Student: What is the target?

Tutor: An anti-sigma factor antagonist from Saccharothrix, possibly just one domain of it. The binder, a nanobody, sits against a mostly helical patch and nearby loops.

Student: Here are the sequences, numbered sequentially rather than by an antibody scheme.

Target: MLDTSSKNDIVTVEATSYRGVPVLAVCGELDSTTIQPLRTGLSDQLDQRPPGLVLDLSGVTFMGSTGLQALADAIVRSRQSGTVLAVAAGHRAVLLPLGLTGLDGAVVVRPTVHDAVAAVLPR

Starting nanobody: EVQLVESGGGVVQPGGSLRLSCVASRIDYPLLVVAWYRQTPGNQRDWLATIYLFGRTDYADSVKGRFTVSRDNAKNTVYLQMNSLRPEDTALYYCRDILDNYWGQGTLVTVSS

Tutor: All structures and effects on binding here are computed estimates, untested by experiment. Each step alters the parent, the best design so far.

Student: What happens with binder Leu53 to Gln plus Leu99 to Ile?

Tutor: The pair is strongly disfavored by the calculation. In CDR2, Leu53 touches target Leu103; in CDR3, Leu99 meets target Ser65, Leu68 and Pro97. The variant cannot be placed reliably. Added polarity or altered branching could disturb these largely hydrophobic contacts.

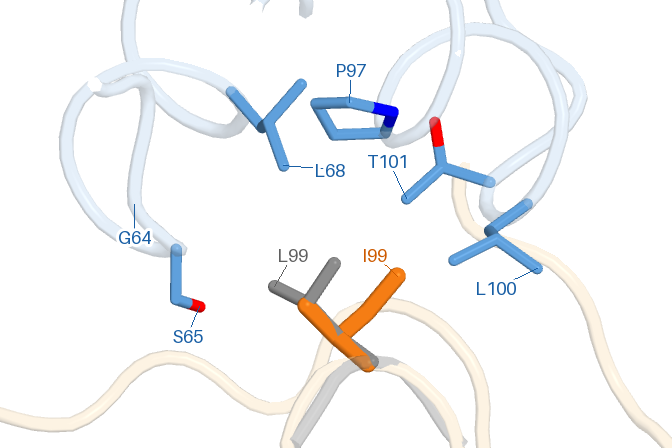
Leu99 to Ile, overlaid on the parent's pose near target Leu68 and Pro97, with the old side chain gray, the new orange and the target blue. Here and below, any dashes link polar atoms that lie close in one sampled model; the text follows the consensus of the predictions, so the two can differ.

Student: And Leu32 to Gly, in CDR1?

Tutor: That is a much poorer predicted binder, with an uncertain pose. Leu32 lies against target Ser65, Leu68, Gln69 and Thr101. Glycine removes that side chain and may loosen the loop.

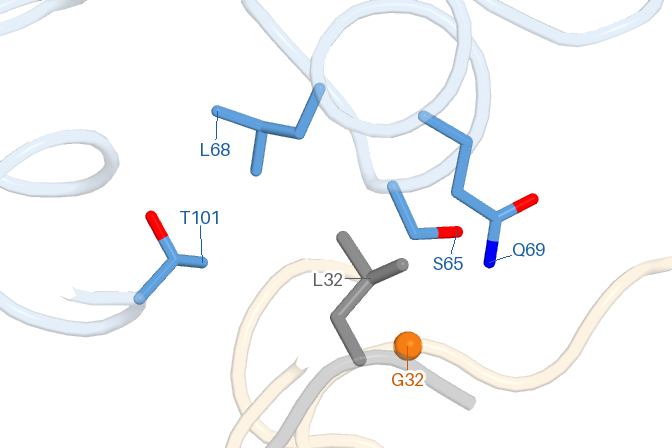
Leu32 to Gly near target Ser65, Leu68, Gln69 and Thr101.

Student: What about Tyr29 to Trp, in the same loop?

Tutor: It is predicted to destabilize the complex greatly. Tyr29 rests on target Ser65. The larger indole may not fit, though no dependable pose emerges to show it.

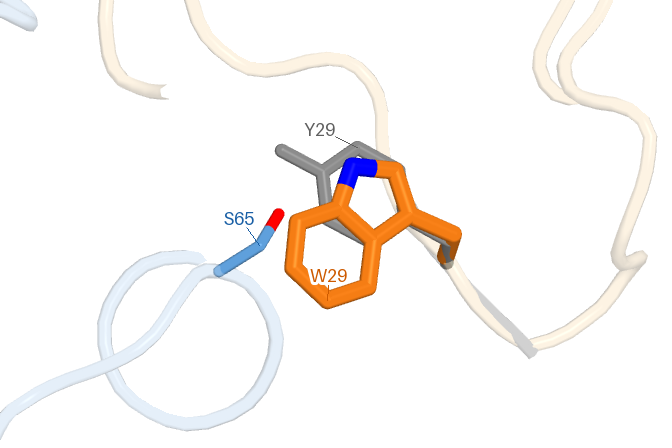
Tyr29 to Trp, overlaid on the parent's pose by target Ser65.

Student: Val33 to Phe, also in CDR1?

Tutor: The calculation strongly disfavors it. Val33 contacts target Thr101, where a ring plausibly lacks room, but the variant's placement is uncertain.

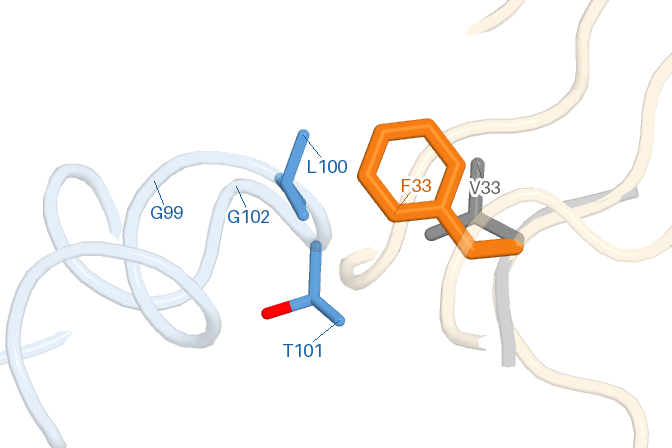
Val33 to Phe, overlaid on the parent's pose near target Leu100 and Thr101.

Student: How does Tyr52 to Lys fare in CDR2?

Tutor: It is predicted to stabilize the complex and becomes the parent. Tyrosine only grazes target Leu100 and Thr101. Lysine lays its flexible chain against both and hydrogen-bonds to the backbone of target Gly99. Binder Leu53 also gains a backbone-to-backbone hydrogen bond with target Thr101, suggesting a closer fit, while binder Leu99 trades target Pro97 for Leu100.

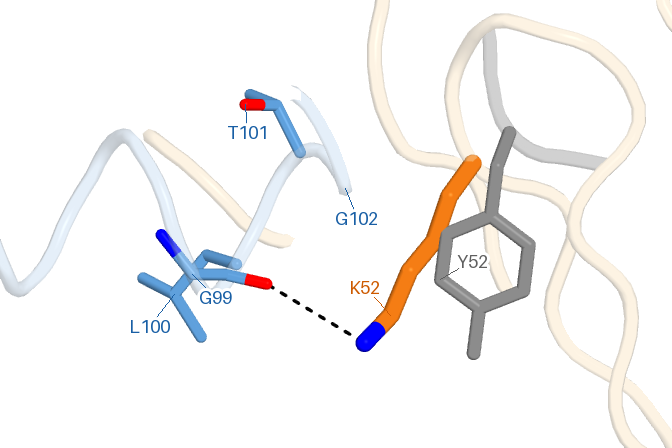
Tyr52 to Lys beside target Gly99, Leu100 and Thr101.

Student: What about Leu99 to Lys?

Tutor: This is a far poorer predicted binder, without a trustworthy pose. Leu99 sits among target Ser65, Leu68, Leu100 and Thr101, where burying a charge would probably be costly.

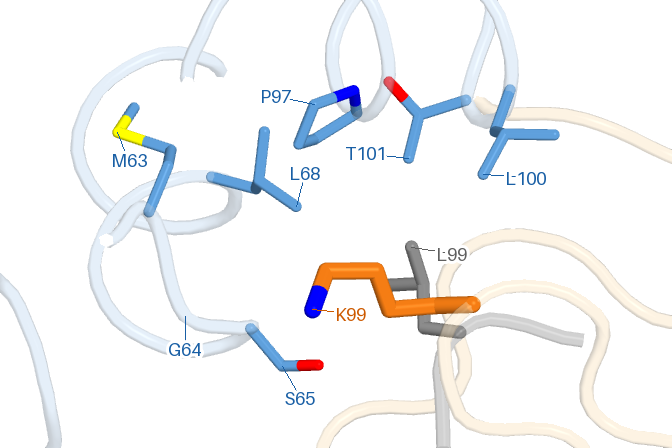
Leu99 to Lys near target Ser65, Leu68, Leu100 and Thr101.

Student: Pro30 to Ile together with Val33 to Tyr?

Tutor: Together they are predicted to destabilize the complex severely, leaving its arrangement unclear. Pro30 touches target Gln69, and Val33 target Thr101. Tyrosine may crowd the site as phenylalanine seemed to, but losing proline's rigidity could also matter.

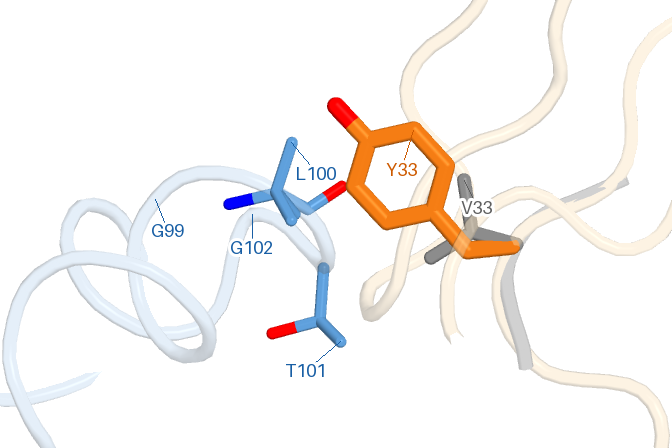
Val33 to Tyr, overlaid on the parent's pose near target Leu100 and Thr101.

Student: And Leu32 to Thr?

Tutor: The calculation strongly favors it, so it joins Lys52 in the parent. Leucine contacts target Ser65 and Leu68, whereas threonine keeps only Ser65. Binder Tyr29 and Pro30 pick up target Ser65 and Thr66, respectively, while binder Leu99 loses target Leu100 and Thr101. Perhaps a compact, branched residue helps CDR1 settle; the contacts alone don't explain so large a gain.

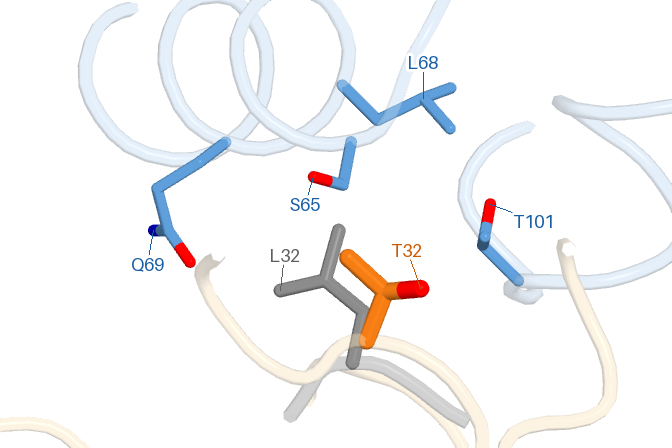
Leu32 to Thr near target Ser65 and Leu68.

Student: What of Tyr29 to Ser with Leu99 to Ile?

Tutor: That makes a much poorer predicted binder. Ser29 loses tyrosine's steady contact with target Ser65. Ile99 also leaves Ser65, keeping target Leu68 and Pro97 and adding Gly64, Leu100 and Thr101. Binder Thr32 and Asp100 gain hydrogen bonds to target Ser65, but binder Leu53 loses its backbone bond to target Thr101. New hydrogen bonds need not mean a better design.

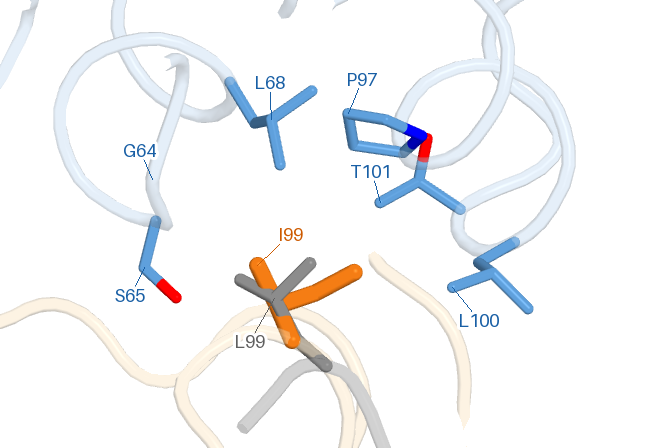
Leu99 to Ile among target Gly64, Leu68, Pro97, Leu100 and Thr101.

Student: Leu53 to Arg?

Tutor: It is heavily disfavored by the calculation, and no reliable pose results. Besides its backbone bond, Leu53 nestles against target Thr101 and Leu103, a surface that probably suits a charged group badly.

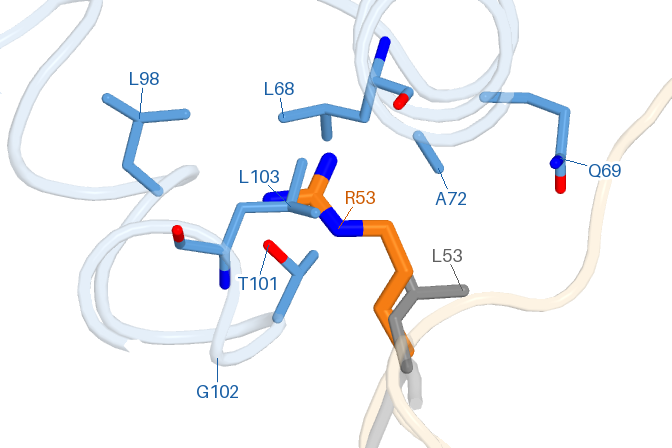
Leu53 to Arg, overlaid on the parent's pose near target Thr101 and Leu103.

Student: How about Ile98 to Phe, in CDR3?

Tutor: It is predicted to destabilize the complex markedly. Either side chain merely brushes target Leu100, so the contacts offer no explanation.

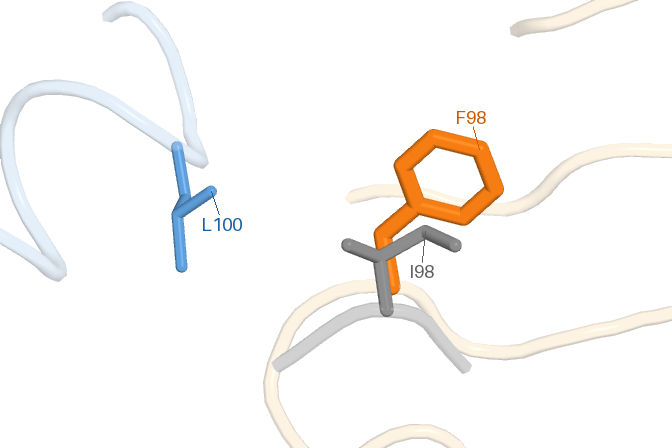
Ile98 to Phe beside target Leu100.

Student: And Lys52 to His?

Tutor: Histidine gives a far poorer predicted binder, with doubtful placement. Lys52 runs along target Leu100 and Thr101, and a shorter, stiffer ring may be unable to follow that surface.

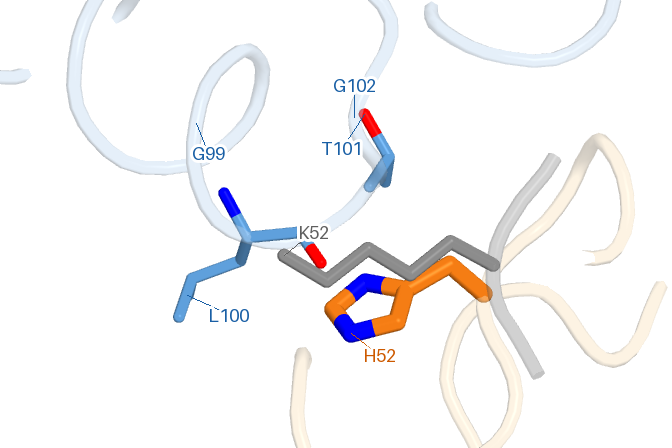
Lys52 to His near target Leu100 and Thr101.

Student: Tyr29 to Trp combined with Arg56 to Met?

Tutor: The calculation strongly disfavors the combination, whose pose is unresolved. Tyr29 contacts target Ser65, while Arg56 in CDR2 only skims target Gly102 and Asp104. Trp29 alone was already disfavored, so we learn little about methionine.

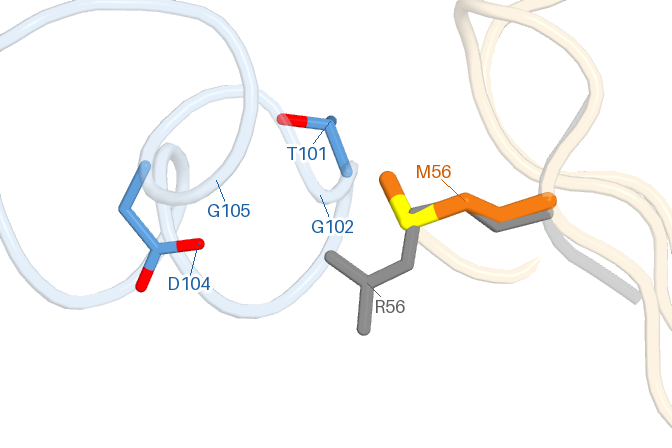
Arg56 to Met near target Gly102 and Asp104.

Student: What about Val33 to Ala with Leu53 to Phe?

Tutor: This is a better predicted binder, and both substitutions enter the parent. Ala33 keeps target Thr101 but gives up Leu100. Phe53 retains leucine's contacts and backbone bond, and extends to target Leu68, Gln69 and Ala72. Binder Arg56 gains a hydrogen bond to the target's Gly102 backbone, binder Thr32 reaches target Thr101, and binder Ile98 meets target Leu100. Alanine may make room for the ring, but neither substitution is assessed alone.

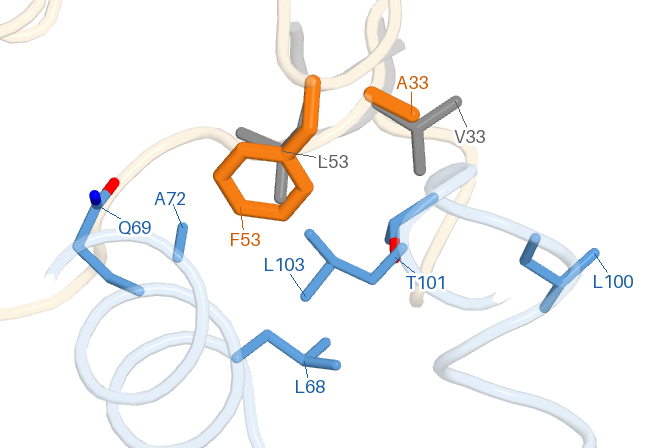
Leu53 to Phe and Val33 to Ala near target Leu68, Gln69, Ala72, Thr101 and Leu103.

Student: Then Lys52 to Phe with Phe53 to Leu?

Tutor: They are predicted to destabilize the complex sharply, with no dependable pose. A ring replaces lysine at target Thr101, and leucine probably cannot match Phe53's reach to target Gln69 and Ala72. Either could contribute.

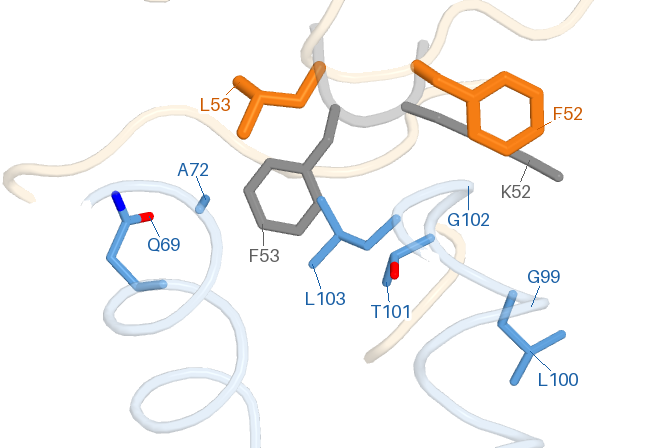
Lys52 to Phe and Phe53 to Leu near target Gln69, Ala72, Thr101 and Leu103.

Student: Leu99 to Ile by itself?

Tutor: It is strongly disfavored by the calculation. Isoleucine keeps target Leu68 and Pro97 but exchanges Ser65 for Leu100 and Thr101. Although binder Lys52 regains target Leu100, binder Asp28 loses its hydrogen bond to target Ser32, and binder Thr32 loses target Thr101. Branching nearer the backbone may shift the fit enough to disturb CDR1.

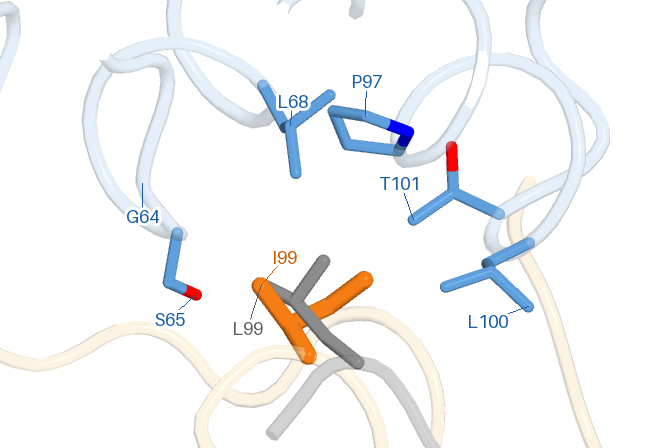
Leu99 to Ile near target Ser65, Leu68, Pro97, Leu100 and Thr101.

Student: And binder Thr32 to Ser?

Tutor: Serine makes a poorer predicted binder. Threonine touches target Ser65, Leu68 and Thr101; serine keeps only Thr101. Binder Lys52 gains target Gly102, but binder Asp28 again parts from target Ser32. Threonine's methyl group seems to supply useful packing.

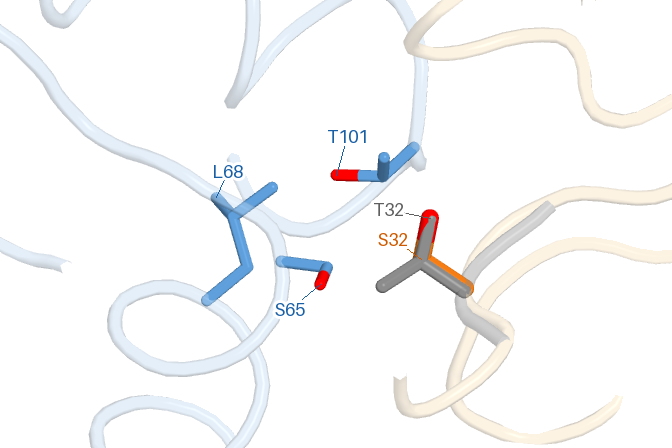
Binder Thr32 to Ser near target Ser65, Leu68 and Thr101.

Student: Which design is best overall?

Tutor: The one carrying Leu32 to Thr, Val33 to Ala, Tyr52 to Lys and Leu53 to Phe. It is a far better predicted binder than the start, with a confidently modeled interface.

Final nanobody: EVQLVESGGGVVQPGGSLRLSCVASRIDYPLTAVAWYRQTPGNQRDWLATIKFFGRTDYADSVKGRFTVSRDNAKNTVYLQMNSLRPEDTALYYCRDILDNYWGQGTLVTVSS

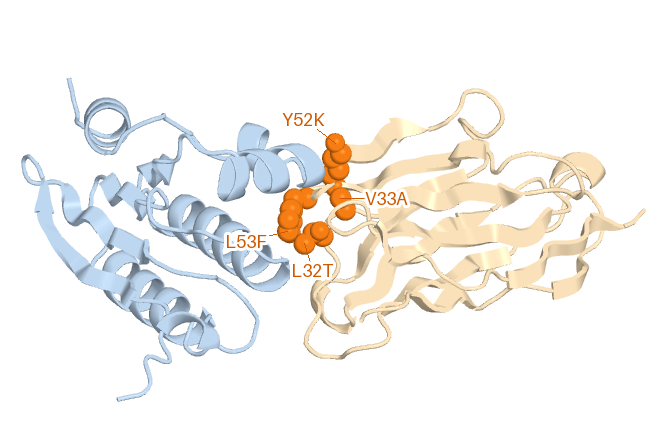
The final complex, with the target pale blue, the binder pale orange and substituted side chains as orange spheres.

Student: So what does this target want from a binder?

Tutor: The predictions favor hydrophobic rings in CDR2. Phe53 spans target Leu68 to Leu103 and bonds to the Thr101 backbone, while Phe54, never varied, covers target Ala72, Ile75, Val76, Leu103 and Ala106. Beside them, flexible Lys52 lies on target Thr101, and Arg56 bonds to the target's Gly102 backbone.

In CDR1, they favor compact Thr32 and a small residue at 33, with Tyr29 and Pro30 against target Ser65 and Asp28 bonded to target Ser32. In CDR3, they favor Ile98 by target Leu100, and leucine specifically at 99, against target Ser65, Leu68 and Pro97.

On the binder, they argue against positive charge at 53 or 99, rings at 33, 52 or 98, tryptophan at 29, isoleucine at 99, and trimming 32 to serine or glycine.